Researcher: The target is the copper chaperone PCu(A)C from Pseudomonadota.

Target sequence: MHKTAFLFRFVTSICLAGWLGIAHAEVKMTDAWVRASNPGQSVGAAYVTLSSTQEVTLVYVETERAGSVEMHSMTMENGIMKMRSMEELTVPAGKPVKLAPGGLHLMLFELPTPFKTGEQVKFRLCFKDKQGKITDQFVTMPVKAAP

Starting minibinder sequence: SVREDVIAQIKELIEELDKLLAKVKALRAANSGSKKLVKKYKKIERSIQYVQFLFQDMIDVVKESDDDAYIKYMLFVAKNASKEFKKKIAKKLQ

Here is the predicted structure of the unmutated complex.
Amino acid sequence: MHKTAFLFRFVTSICLAGWLGIAHAEVKMTDAWVRASNPGQSVGAAYVTLSSTQEVTLVYVETERAGSVEMHSMTMENGIMKMRSMEELTVPAGKPVKLAPGGLHLMLFELPTPFKTGEQVKFRLCFKDKQGKITDQFVTMPVKAAP
Amino acid sequence: SVREDVIAQIKELIEELDKLLAKVKALRAANSGSKKLVKKYKKIERSIQYVQFLFQDMIDVVKESDDDAYIKYMLFVAKNASKEFKKKIAKKLQ
Repeated sequence: MHKTAFLFRFVTSICLAGWLGIAHAEVKMTDAWVRASNPGQSVGAAYVTLSSTQEVTLVYVETERAGSVEMHSMTMENGIMKMRSMEELTVPAGKPVKLAPGGLHLMLFELPTPFKTGEQVKFRLCFKDKQGKITDQFVTMPVKAAP
Repeated sequence: SVREDVIAQIKELIEELDKLLAKVKALRAANSGSKKLVKKYKKIERSIQYVQFLFQDMIDVVKESDDDAYIKYMLFVAKNASKEFKKKIAKKLQ
């Protein structure tokens, strides 16, 4: 009687666990654009839709094309326009946050030169995760005339 | 149309603010020897440009809306904001 049994190897199970166990706080940025501006305008605006699989908080934005960038909201309540500056903006897990005309936006202050249609503007966005880790992401936004 | 009429009127509000902006820039230039007044006028200029941006933002909302009642509401809000803002700036320039 010959008993020869070569047993199965368990190598393939290790690869699948690695894919499910690593979550990166990479924020997806869509519909990104900068409003074109006229000569003499030192204030501008930019828009983007932010989505993430993990909850993150946008805590800082900058571009070399402006002195500062602030997160703002506009609402209209009882016929009155209200504006608020925000120190941070939470991006909930699985729920996109839309920065668009008439609502949330990035305000750009102290523009040394106007934004011309067809230019590309690079932004640095700093996100904080729930563990307090700060990561930087970059997005290049086209300058557009209004929609 | 209602949309086109509202857009034109909000653009007129922006143009009125251009005139106010030019006046404040002239005041800043005339007072260039006072750091206090230069800082004050720069803040006023920044606020004028911010309100002009908000009106441009409202034009974009109007362009995308199919609701004439909402479009007319946008104009009402813009006119009220412009009126109150001009009063505020007039007081600061006294």

Modeller: All the structures and outcomes here are computed predictions, untested by experiment.

Researcher: Does the binder's F53->W variant bind the target more tightly than the starting design?

Modeller: No, predicted binding is weaker. F53, on helix 2, rests against target A45, H105 and M107. Tryptophan keeps those contacts and adds a hydrogen bond to target Y47, so contacts alone don't explain the loss. The larger ring may crowd the site. The starting design remains the current lead.

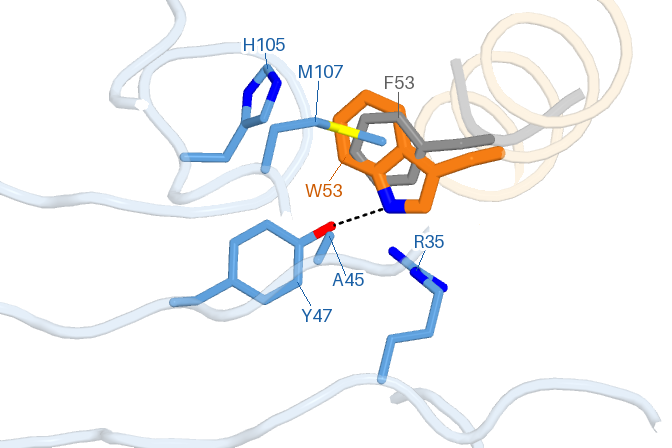
Binder F53->W, with the old side chain grey, the new one orange, and target residues including A45, Y47, H105 and M107 blue. The close-ups each come from a single predicted structure, whose polar contacts are dashed; only those that persist from model to model count as bonds in the text.

Researcher: How does the design with Y73->Q fare?

Modeller: It is predicted to fare worse, so tyrosine stays. From helix 3, Y73 lies against target G79 and hydrogen-bonds to its backbone. Glutamine makes no lasting contact, and binder F76 also loses touch with G79, which may loosen this edge of the interface.

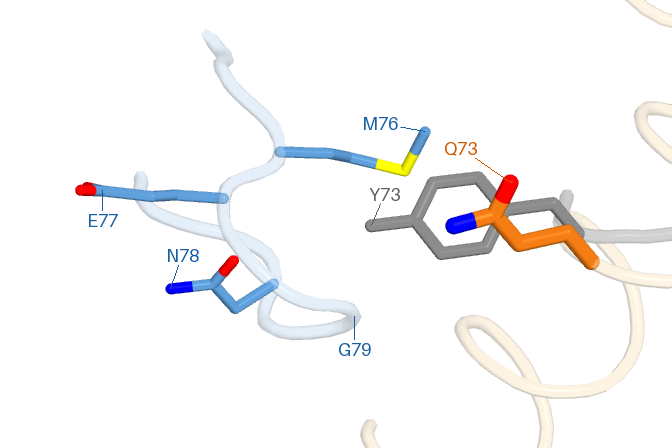
Binder Y73->Q beside target M76, E77, N78 and G79.

Researcher: Does the binder mutation M74->I favour or disfavour binding?

Modeller: It favours binding in the model, and this design becomes the current lead. Either side chain on helix 3 touches target M76, but with isoleucine, binder M58 also reaches the target's M74 and binder Y70 reaches target M76. The stiffer, branched side chain may help its neighbours settle against these methionines.

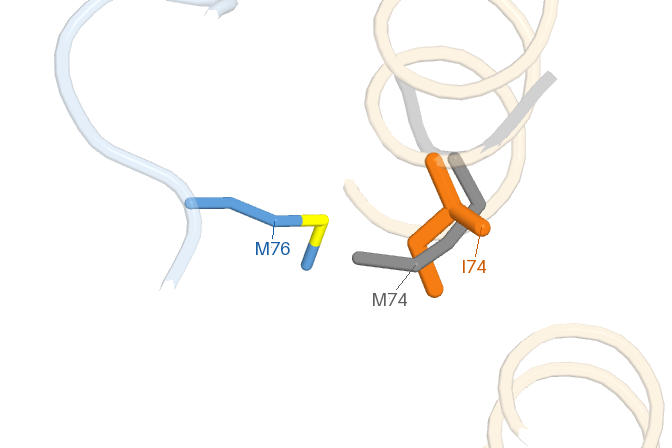
Binder M74->I next to target M76.

Researcher: Does D57->Q give tighter binding than the current lead?

Modeller: No, predicted binding is far weaker. On helix 2, D57 forms a salt bridge with target R35, hydrogen-bonds to target Y47 and the G102 backbone, and touches P101. Glutamine retains only the G102 bond, and binder Q49 loses its bonds to the backbone of target G40 and S42. A longer, neutral side chain seems unable to sustain this network, so aspartate stays.

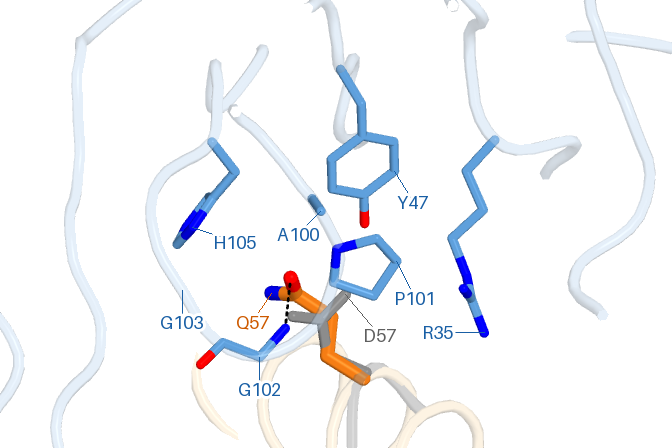
Binder D57->Q among target R35, Y47, P101 and G102.

Researcher: How does R46->W compare with the current lead?

Modeller: It is predicted to fare better. R46, on helix 2, leans on target F109, whereas tryptophan hydrogen-bonds to target S42 and lies against V43 and E110. Binder F53 also gains contact with target Y47. The indole offers both a broad nonpolar face and a hydrogen-bond donor, which probably suits this mixed patch. The current lead now carries W46 and I74.

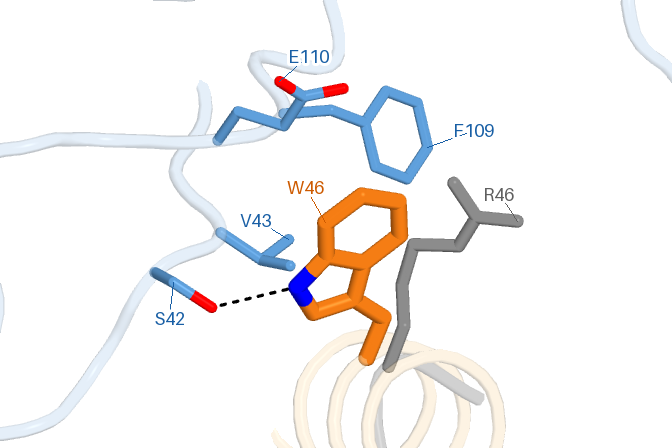
Binder R46->W with target S42, V43, F109 and E110.

Researcher: Is D60->L favourable for binding?

Modeller: It strongly disfavours modelled binding and is dropped. Leucine preserves this helix 2 position's contacts with target P101 and P147 but cannot form the salt bridge to R35. Binder Q56 also loses target R35, while binder F53 trades target Y47 for R35. That suggests the negative charge matters more than nonpolar contact with the prolines.

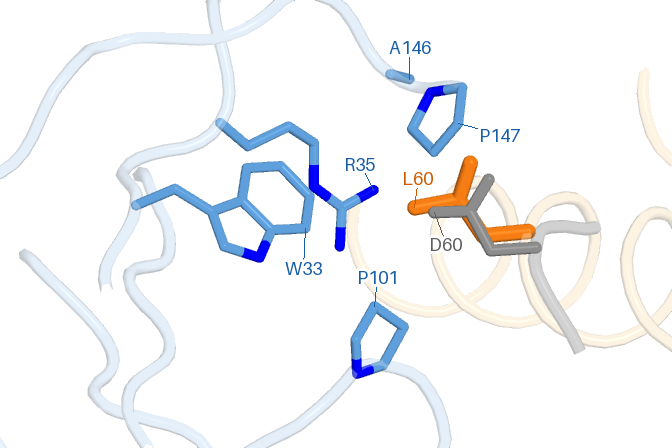
Binder D60->L near target R35, P101 and P147.

Researcher: Does the V77->F design bind more tightly?

Modeller: No, it is expected to bind far more weakly, so valine stays. V77, on helix 3, nestles among target M76, G79 and M81, while phenylalanine meets I80 and M81. The contacts that binder M58, Y70 and F53 gained with the accepted mutations all disappear. The ring is probably too bulky and pushes the surfaces apart.

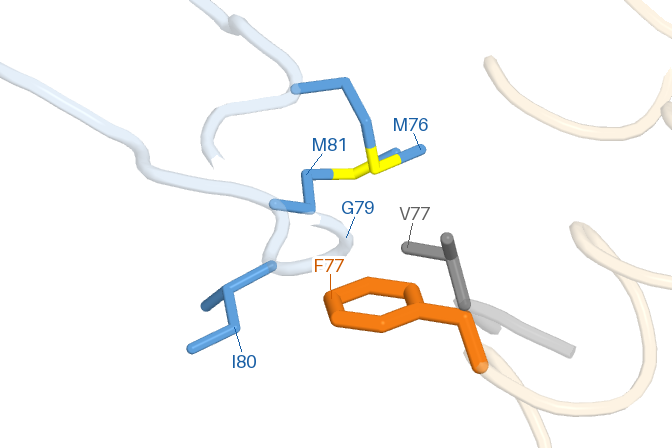
Binder V77->F with target M76, G79, I80 and M81.

Researcher: Briefly, how does F53->I fare?

Modeller: It fares better in the predictions, joining W46 and I74 in the current lead. Phenylalanine touches target A45, Y47, H105 and M107, whereas isoleucine sits against V43 and G44. The design improves even though binder Q49 loses its bond to the target G40 backbone. Given the tryptophan result, a compact hydrophobic side chain appears to fit this strand better than an aromatic ring.

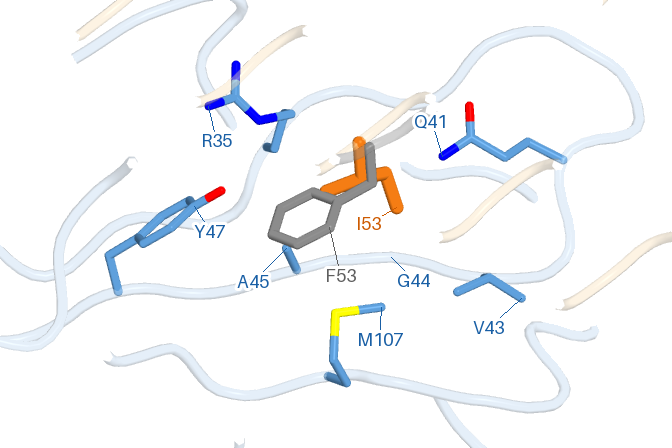
Binder F53->I beside target V43, G44, A45, Y47 and M107.

Researcher: Does K25->R favour or disfavour binding?

Modeller: Neither, according to the model, so lysine stays. K25, on helix 1, only grazes target G40. Arginine hydrogen-bonds to that residue's backbone, but such a peripheral bond may do little more than replace one with water.

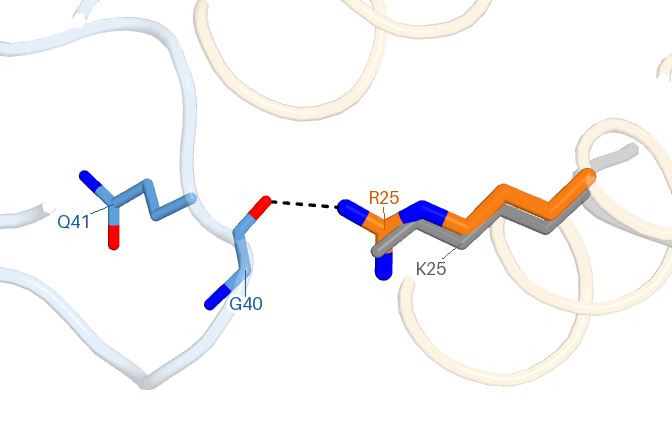
Binder K25->R near target G40 and Q41.

Researcher: Is binding tighter with N80->L?

Modeller: No, predicted binding is essentially unchanged, and the current lead stands. N80, on helix 3, hydrogen-bonds to the backbone of target G79, while leucine merely brushes target G79 and I80. Binder Y73 gains contact with target M76. Either the lost bond is worth little or that new contact offsets it.

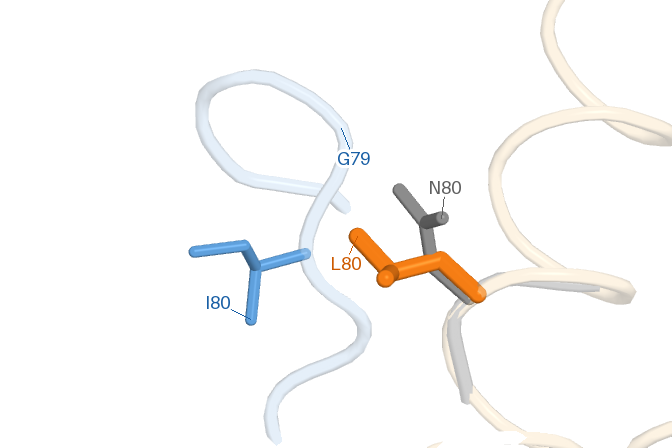
Binder N80->L beside target G79 and I80.

Researcher: How does Q49->E fare against the target?

Modeller: About equally in the predictions, so it isn't carried forward. At this helix 2 position, both side chains touch target Q41 and V43, with hydrogen bonds to S42 and to the backbone of S42 and V43. Their shapes are similar, and the added charge finds no salt-bridge partner.

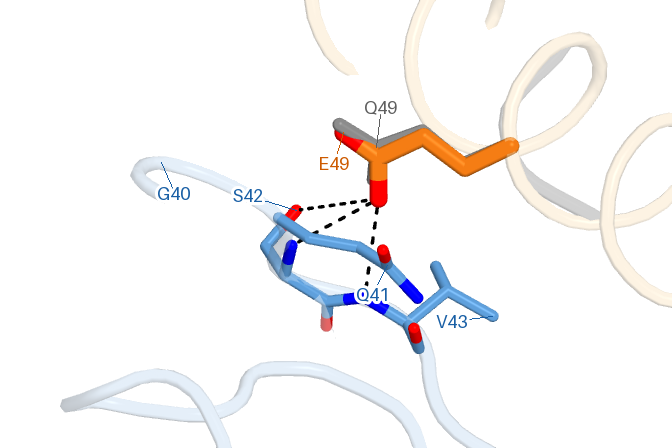
Binder Q49->E alongside target Q41, S42 and V43.

Researcher: Does D57->T help or hinder binding?

Modeller: It is predicted to hinder binding, and aspartate is kept. Threonine still touches target P101 but loses the R35 salt bridge and the bonds to Y47 and G102. Binder Q56 also parts from target R35. New bonds from binder Q49, K63 and Y73 to the target backbone don't compensate. As with glutamine, the likely cost is losing a well-placed carboxylate.

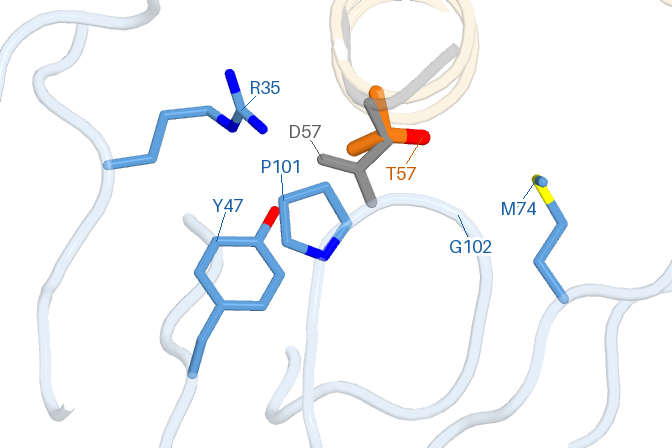
Binder D57->T among target R35, Y47, P101 and G102.

Researcher: Does the Q49->F design bind more tightly than the current lead?

Modeller: No, computed binding is much the same, so glutamine remains. Phenylalanine keeps the contacts with target Q41 and V43 and gives up the hydrogen bonds to S42 and V43. Covering this stretch may matter more than bonding to it.

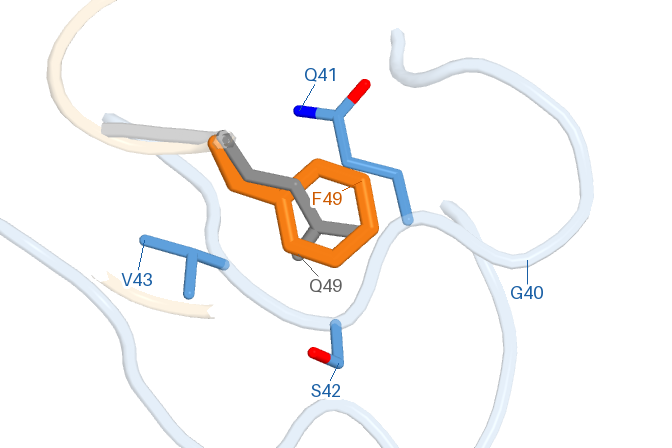
Binder Q49->F alongside target Q41, S42 and V43.

Researcher: How does Y73->K fare?

Modeller: It is expected to fare about equally and isn't adopted. Lysine gives up tyrosine's contact and backbone bond with target G79 and only skims M76. That bond therefore looks dispensable in the current lead.

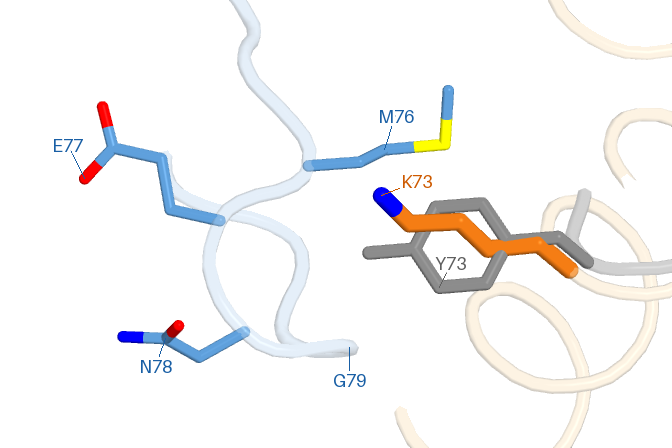
Binder Y73->K near target M76, N78 and G79.

Researcher: Does I74->F favour or disfavour binding?

Modeller: It does neither in the model, so isoleucine stays. Both residues rest on target M76. With phenylalanine, binder Y73 replaces Y70 against that methionine, and binder F55 reaches target M81. This site seems able to accommodate different hydrophobic shapes by rearranging nearby contacts.

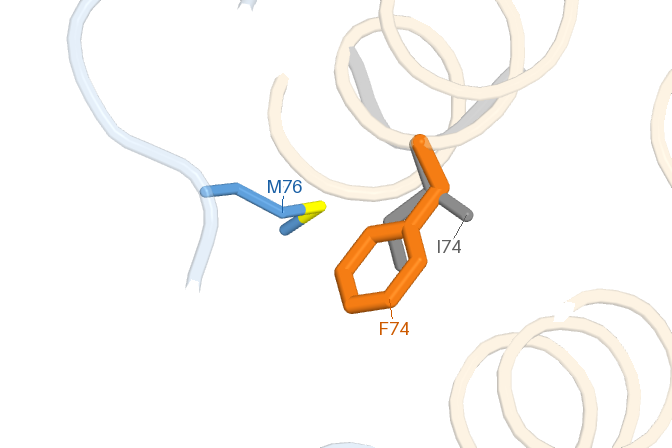
Binder I74->F next to target M76.

Researcher: Does Y73->L tighten binding?

Modeller: No, predicted binding is essentially unchanged, and tyrosine is retained. Leucine loses the backbone bond and scarcely reaches target G79, and binder F76 loses G79 too. Glutamine suffers similar losses and fares worse, though in an earlier lead, so the contacts don't explain the difference.

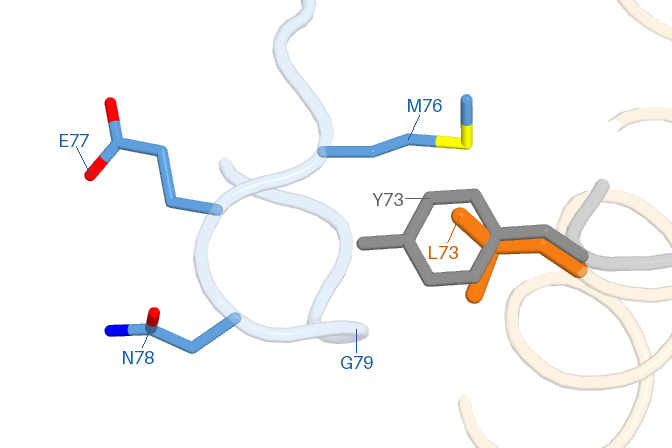
Binder Y73->L near target M76, N78 and G79.

Researcher: How does V77->Q compare with the current lead?

Modeller: It is predicted to fare worse and is set aside. Glutamine keeps target M76 and G79 and bonds to the G79 backbone, but loses M81. Binder Y73 loses its own G79 bond, binder Y70 leaves target M76, and binder M58 shifts from target M74 to M76. Together with the phenylalanine result, this suggests a site suited to a small nonpolar residue.

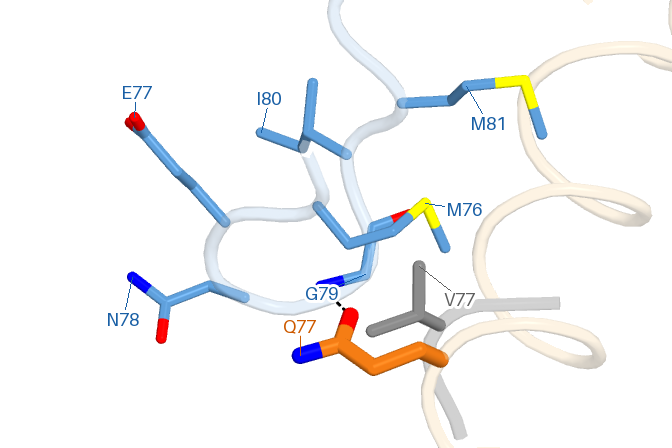
Binder V77->Q with target M76, G79 and M81.

Researcher: Is K25->M favourable or unfavourable?

Modeller: Neither, for predicted binding, so the current lead stands. Lysine's glancing contact with target G40 gives way to no persistent contact at all. As the arginine variant also suggests, this position probably contributes little.

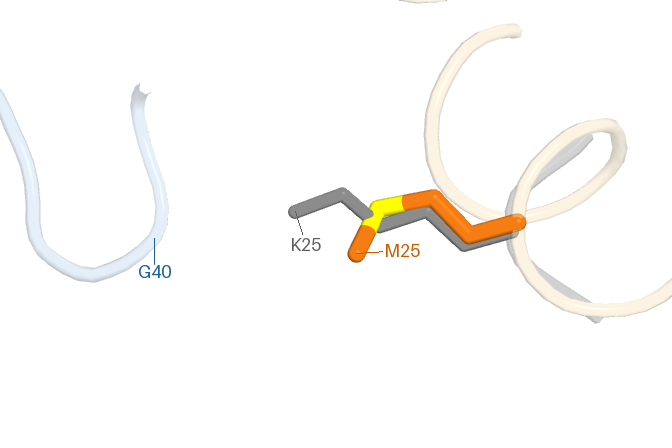
Binder K25->M near target G40.

Researcher: Which design is best overall?

Modeller: The one combining R46->W, F53->I and M74->I. It is predicted to bind far better than the starting design, and its interface is modelled with confidence.

Its sequence is: SVREDVIAQIKELIEELDKLLAKVKALRAANSGSKKLVKKYKKIEWSIQYVQILFQDMIDVVKESDDDAYIKYILFVAKNASKEFKKKIAKKLQ

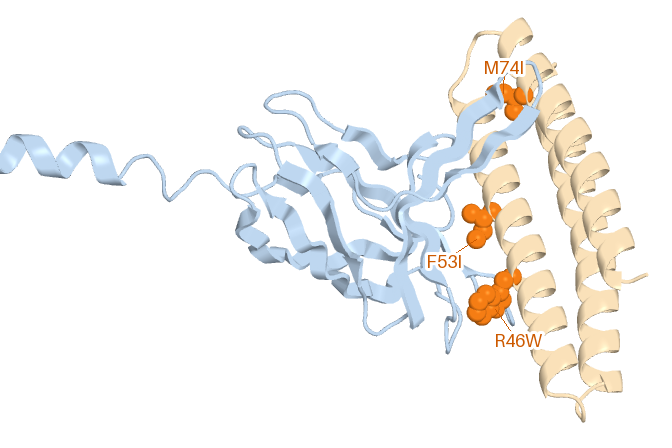
The whole final complex, with the target pale blue, the binder pale orange and the side chains that differ from the start as orange spheres.

Researcher: What does this target want from a binder?

Modeller: On helix 2, the predictions favour aspartates at binder positions 57 and 60, both paired with target R35. They also favour tryptophan at 46, beside target S42, V43, F109 and E110, and a compact hydrophobic residue such as isoleucine at 53, against target V43 and G44.

On helix 3, they favour isoleucine or phenylalanine at 74, against target M76, and a small nonpolar valine at 77, between target M76 and M81. Binder Y50 hydrogen-bonds to target H72 and H105, and binder L54 and M58 cover target methionines, but no mutation here tests those three. Binder positions 25, 49 and 80 tolerate the replacements tried, and 73 accepts lysine or leucine, although glutamine there weakens the starting design's predicted binding.

The predictions argue against neutralising either aspartate, enlarging the ring at 53, or putting a bulky or long polar side chain at 77. They also caution against choosing a mutation merely because it adds a hydrogen bond, since fit and charge pairing appear to matter more on this surface.